A helical minibinder for a Sphingomicrobium lysozyme inhibitor domain protein

Our starting design was a 93-residue minibinder that laid its second and third helices across the strands and neighbouring loops of its target, a C-type lysozyme inhibitor domain-containing protein from Sphingomicrobium. Every structure and outcome here was predicted by a computer model, and none was measured.

The target sequence: MKRNAFFLLPLLALATPAYATQGIACSATDDSGVVISLGSGTIPAPTWWANERVGEDWLRLDVGMRWIDDEVIRVMFVADDGVSRAGLLTAKSTGDWSYEGKLERDGIVIPMRCEPN

The starting binder: SVKEEIEELLKQLKDVIKELKEAIKKVPEKYKDLAEEKLQFAIDLLENFKEEFKEISKDDNEEAYKELKSLKADIEEQLDFVIKLVEKVKEMQ

Structure prediction before any mutation:
Amino acid sequence: MKRNAFFLLPLLALATPAYATQGIACSATDDSGVVISLGSGTIPAPTWWANERVGEDWLRLDVGMRWIDDEVIRVMFVADDGVSRAGLLTAKSTGDWSYEGKLERDGIVIPMRCEPN
Amino acid sequence: SVKEEIEELLKQLKDVIKELKEAIKKVPEKYKDLAEEKLQFAIDLLENFKEEFKEISKDDNEEAYKELKSLKADIEEQLDFVIKLVEKVKEMQ
């Protein structure tokens, strides 16, 4: 697996002082309407951030442990204390530039589909 | 070297995961499943880092060097998280 091949898509990532960014858009495949955006800067180091669509707003989800590559997405979201679990997003590549999986939170399992931006 | 630094970081992550395993034994029953889920995530994460390190280390070109520095930074960030997780789990006792 190559960690960098997946994350270096935007042309703007080459411009100084602009930061390299990568994005993955995740949406529920049921009627729940859940939408989560994952973003990453690659300079100076890979840091992932997440936001969830709530009405017309994007609210931050804090990312704890995570592993994202061209085959899998595994992201643990954490509460404001930086460690308590707030959700677990897991998905596997479908081989066509998308991932399918689920978001587990609040005792609920939401089927999810993710695509690179 | 960056490779030696990564080897040390992986050893540290392995040691902290062992500490997490011990700390979880003392966690109240109602929190055990969530704590073990985080432990399993960290174990899998260490394995992902080891495999990535091995794969990148097959090459010695400029791209591989940049990937090693990226991998090092990623391990540092997540090692810091696991250290904090151990502290939190110990507080749950």

At the centre, the binder's Phe41, Leu45, Phe49 and Phe81 covered a largely hydrophobic patch that included the target's Met65, Trp67, Met76 and Val78. Around it, acidic binder residues paired with target arginines. Each variant was built on the running best, and its mutations were kept only if it ranked higher.

The first variant put isoleucine in place of Ala42 and aspartate in place of Leu45, both on helix 2. Ala42 had grazed the target's Met65, while Leu45 lay against Met65 and Trp67. Predicted affinity decreased sharply, and the model found no reliable pose. Burying a charge was probably costly, though the bulkier isoleucine may have contributed.

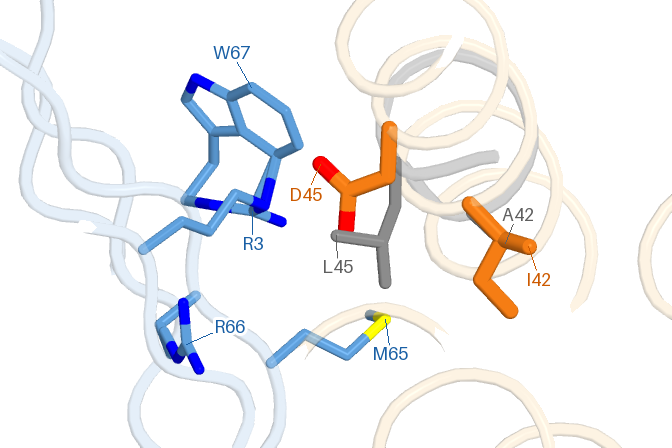
Aspartate in place of Leu45 and isoleucine in place of Ala42 near target Met65 and Trp67, with old side chains gray, new ones orange and target residues blue. Only one of the repeated predictions is pictured each time, with dashes for its possible hydrogen bonds; the text counts only contacts that most of the models share.

Next came isoleucine in place of Val2, which had no lasting target contact on helix 1, and threonine in place of Gln78, which hydrogen-bonded from helix 3 to the backbone of target Arg66. This variant ranked far lower and could not be docked with confidence. Threonine may have been too short for that bond, but neither mutation was tested alone.

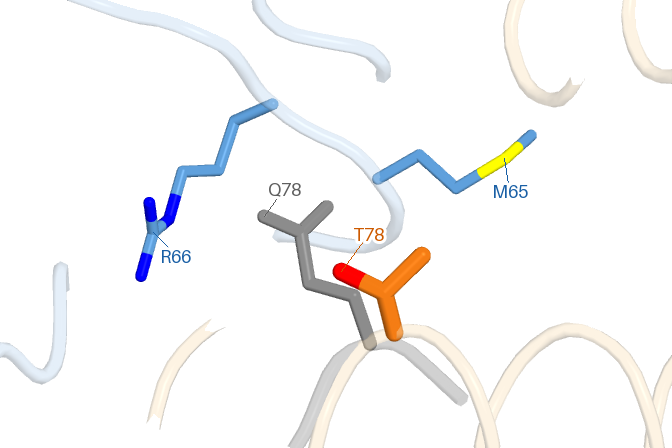
Threonine in place of Gln78, overlaid on the earlier pose, with target Met65 and Arg66.

Then we had glutamine in place of Glu52, a helix 2 residue that touched the target's Arg3 and Trp67 and hydrogen-bonded to the Arg3 backbone. The mutation was predicted to impair binding severely. No dependable pose emerged. Since glutamine is similar in shape, the missing negative charge was the likely cause.

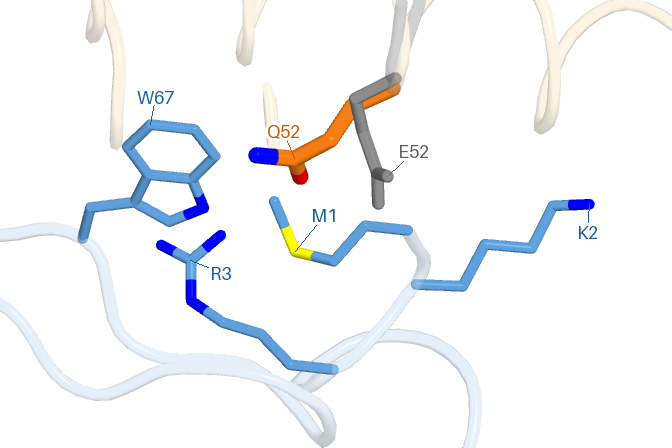
Glutamine in place of Glu52, with target Arg3 and Trp67.

Another variant combined threonine in place of that same Glu52 with tryptophan in place of Asn48, which had rested on target Trp67 and hydrogen-bonded to Arg74. By the model, it was far less likely to bind, and its placement was uncertain. Losing the acid might have sufficed, so we could not judge the tryptophan separately.

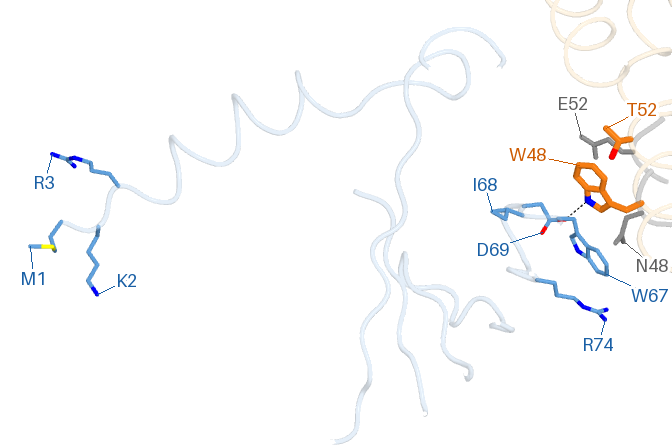
Tryptophan in place of Asn48 and threonine in place of Glu52, with target Arg3, Trp67 and Arg74.

On helix 3, glutamine went in place of Phe81, whose ring covered the target's Gly64, Met65 and Val78. This was predicted to destabilize the complex greatly, leaving no trustworthy pose. A flexible polar side chain presumably made a poor cover for that nonpolar surface.

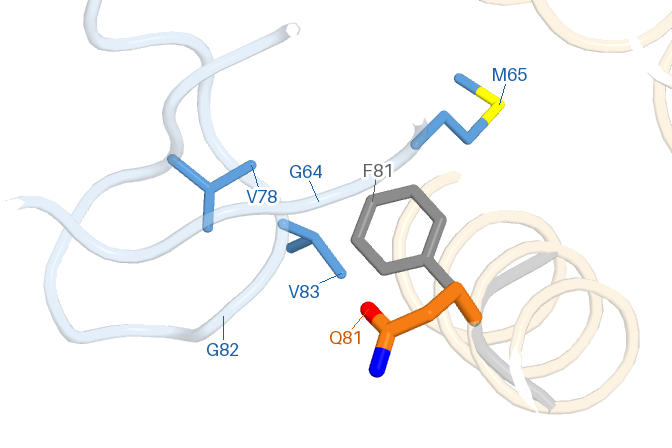
Glutamine in place of Phe81, overlaid on the earlier pose, with target Gly64, Met65 and Val78.

Threonine in place of Asp74 changed a helix 3 residue that formed salt bridges with target Arg3 and Arg66. Predicted affinity stayed about level, and the mutation was not kept. Threonine only brushed the target's Pro46 and Arg66; elsewhere, binder Phe41 gained contact with target Val75, and binder Ala73 left target Ala45. Perhaps the binder's Glu77, also paired with Arg66, made this acid dispensable.

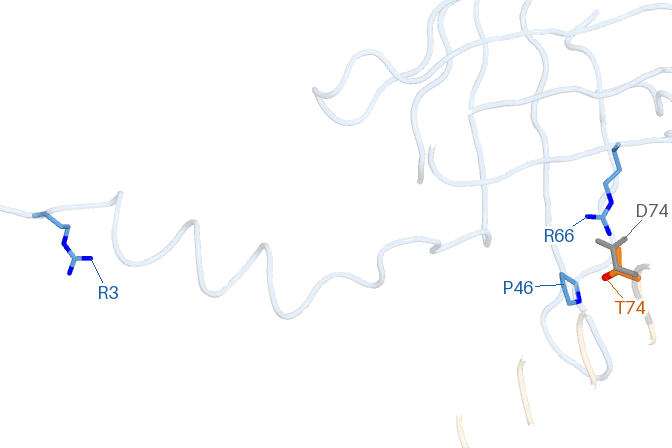
Threonine in place of Asp74, with target Arg3, Pro46 and Arg66.

Back on helix 2, arginine went in place of Glu37, the salt-bridge partner of target Arg85, along with glutamine in place of Asn48, the neighbour of target Trp67 and Arg74. The pair ranked much lower, with no settled pose. Repulsion between arginines was plausible, although the glutamine could have shared the blame.

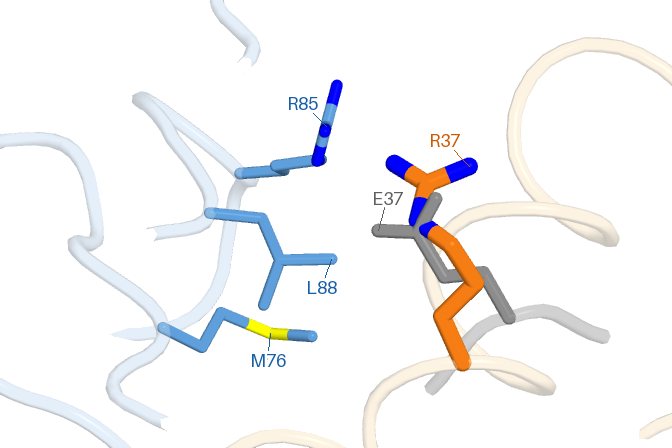
Arginine in place of Glu37, overlaid on the earlier pose, with target Met76, Arg85 and Leu88.

What about tyrosine in place of Glu37, as the only mutation, at that contact with target Arg85? Predicted affinity fell steeply, and again the model could not place the binder securely. That a neutral residue also fared badly suggested that the salt bridge mattered, though the ring's bulk may have too.

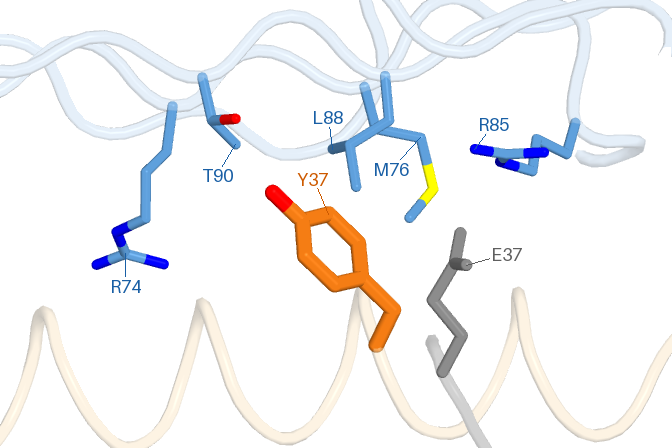
Tyrosine in place of Glu37, overlaid on the earlier pose, with target Arg74, Arg85 and Leu88.

Asparagine in place of Gln78 revisited the hydrogen bond to the target's Arg66 backbone. The model judged this variant much less likely to bind and gave no convincing pose. Asparagine keeps the amide but is one carbon shorter, so reach seemed important, consistent with the earlier threonine.

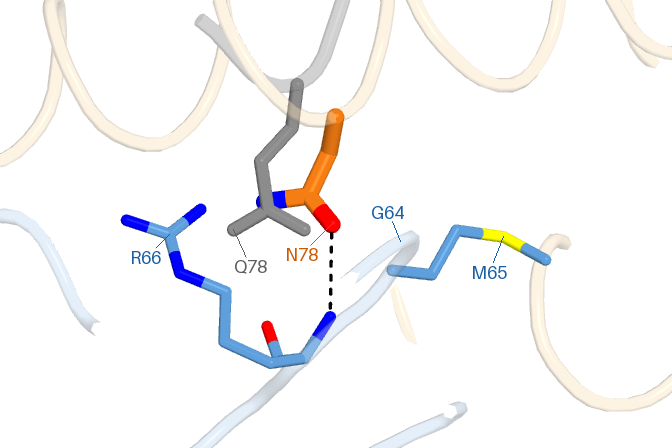
Asparagine in place of Gln78, with target Gly64, Met65 and Arg66.

Glutamine then went in place of Lys38, which leaned from helix 2 onto target Met76 and hydrogen-bonded to the Val83 backbone. This was predicted to improve binding, and it became the running best. Glutamine preserved those contacts and also reached target Met65. Nearby, target Arg74 traded its hydrogen bond with binder Asn48 for a salt bridge with binder Asp44, and binder Glu37 came near the like-charged target Glu104. Removing a positive charge close to target Arg85 may have helped.

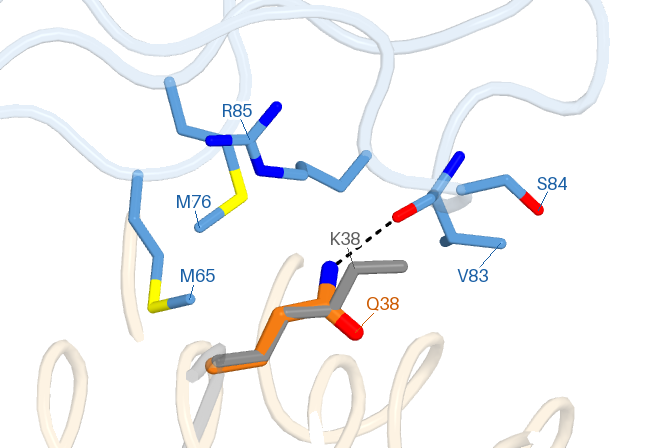
Glutamine in place of Lys38, with target Met65, Met76, Val83 and Arg85.

With Gln38 carried forward, the next variant had lysine in place of Glu52, which now just lay against target Trp67, and serine in place of Glu77, which paired with target Arg66. Together they were predicted to destabilize the complex badly. The binder shifted: Lys52 made no lasting contact, Ser77 scarcely reached target Arg66, and Ala73 came off target Ala45. Giving up two acids beside an arginine-rich surface probably hurt, but their effects could not be separated.

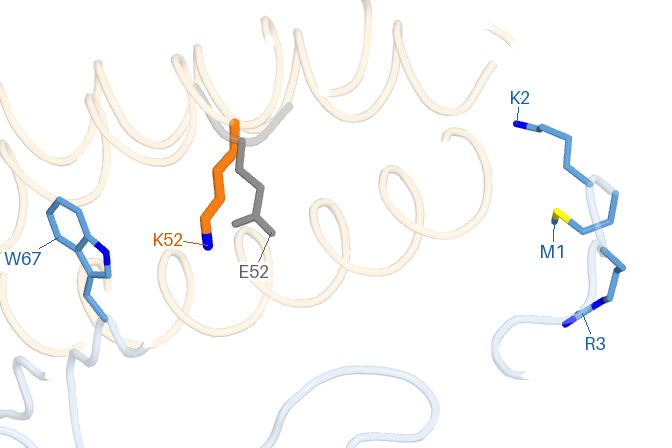
Lysine in place of Glu52, with target Arg3 and Trp67.

Alanine in place of Ser70 altered a helix 3 residue that skimmed the target's loop at Pro46. Predicted affinity increased, and Ala70 joined Gln38 in the running best. The alanine nestled against target Pro44, whose nonpolar ring likely suited a methyl group better than a hydroxyl.

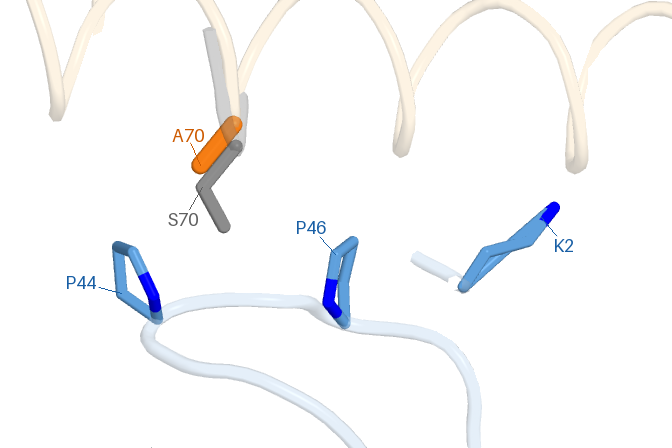
Alanine in place of Ser70, with target Pro44 and Pro46.

Then came lysine in place of Asp74, whose salt bridge at this stage was with target Arg66 alone. The variant ranked far below the running best. Lysine made only glancing contact with that arginine. Because neutral threonine had been tolerated earlier, the added positive charge seemed a likelier cause than the lost bridge.

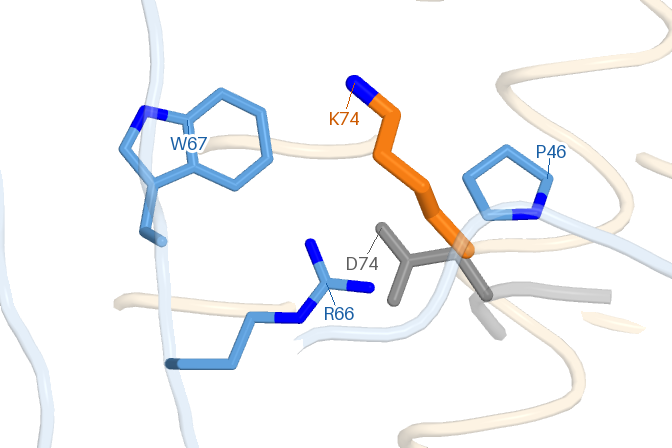
Lysine in place of Asp74, with target Pro46, Arg66 and Trp67.

Further along helix 3, methionine went in place of Lys84, which lightly touched target Val83. The ranking hardly moved, so lysine stayed. Methionine merely grazed the target's Gly82 and Val83. Binder Leu85 gained contact with Val83, while Gln38 lost target Met65 and Gln78 lost a hydrogen bond to the target's Gly64 backbone. These changes may have offset one another.

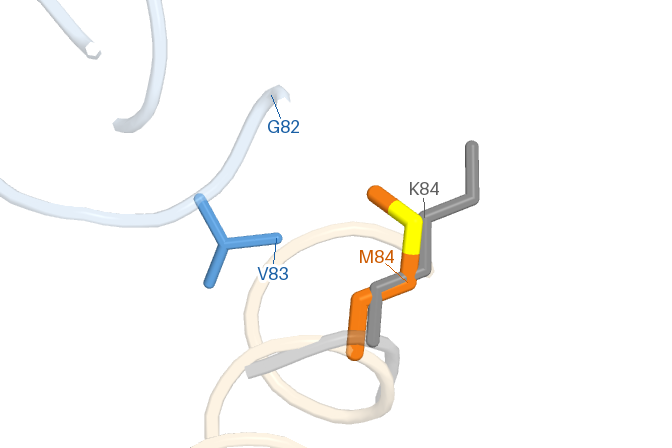
Methionine in place of Lys84, with target Gly82 and Val83.

Tryptophan in place of Ala73 changed a helix 3 position that by now had no persistent target contact. It was predicted to impair binding and was dropped. The ring did settle against the target's Pro44 and Ala45, so the contacts did not explain the decline.

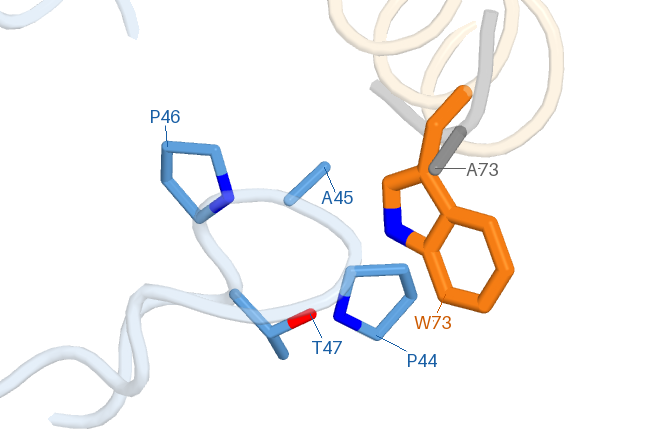
Tryptophan in place of Ala73, with target Pro44, Ala45 and Pro46.

Leucine in place of Ala35 on helix 2 came with lysine in place of Asp80 on helix 3; neither original residue had steadily touched the target. The variant ranked higher, and both mutations were kept. Neither new residue engaged the target, and binder Gln38 lost target Met65 while Gln78 lost its bond to the target's Gly64 backbone. The contacts offered no explanation for the gain; one or both mutations might have acted within the binder's own fold.

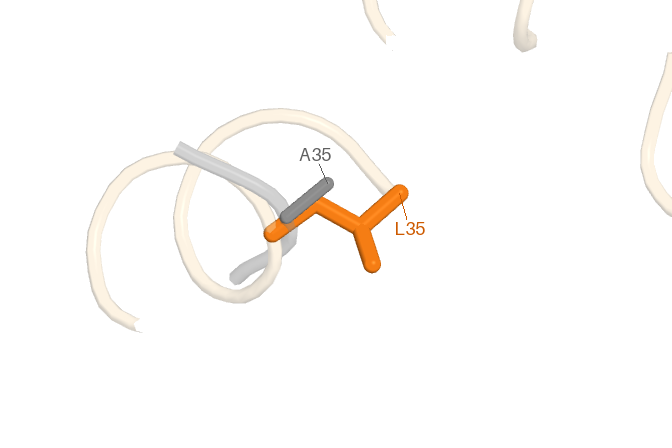
Leucine in place of Ala35, with no target residue near enough to be drawn.

That made the overall best the design carrying Leu35, Gln38, Ala70 and Lys80. It ranked far higher than the start, with a confidently predicted interface.

Its sequence: SVKEEIEELLKQLKDVIKELKEAIKKVPEKYKDLLEEQLQFAIDLLENFKEEFKEISKDDNEEAYKELKALKADIEEQLKFVIKLVEKVKEMQ

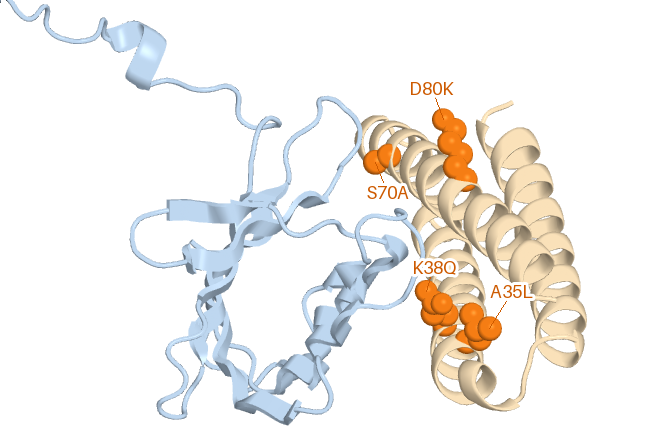
The whole final complex, with the target pale blue, the binder pale orange and side chains that differ from the start as orange spheres.

So what did this target want from a binder? The predictions favored a hydrophobic centre, with Phe41, Leu45, Phe49 and Phe81 over the target's Met65, Trp67, Met76 and Val78, although Phe41 and Phe49 were never varied. They favored acids around it: Glu37 for target Arg85, Asp44 for Arg74, Glu77 and the more dispensable Asp74 for Arg66, and Glu52 beside Trp67. They also favored glutamines at binder positions 38 and 78, long enough to reach the target's backbone, and a small nonpolar residue at 70 against the proline loop. By the model, the things to avoid were polar residues in the hydrophobic centre, a shorter side chain at 78, tryptophan at 73, loss of the acid at 37 or 52, and positive charge facing the target's arginines.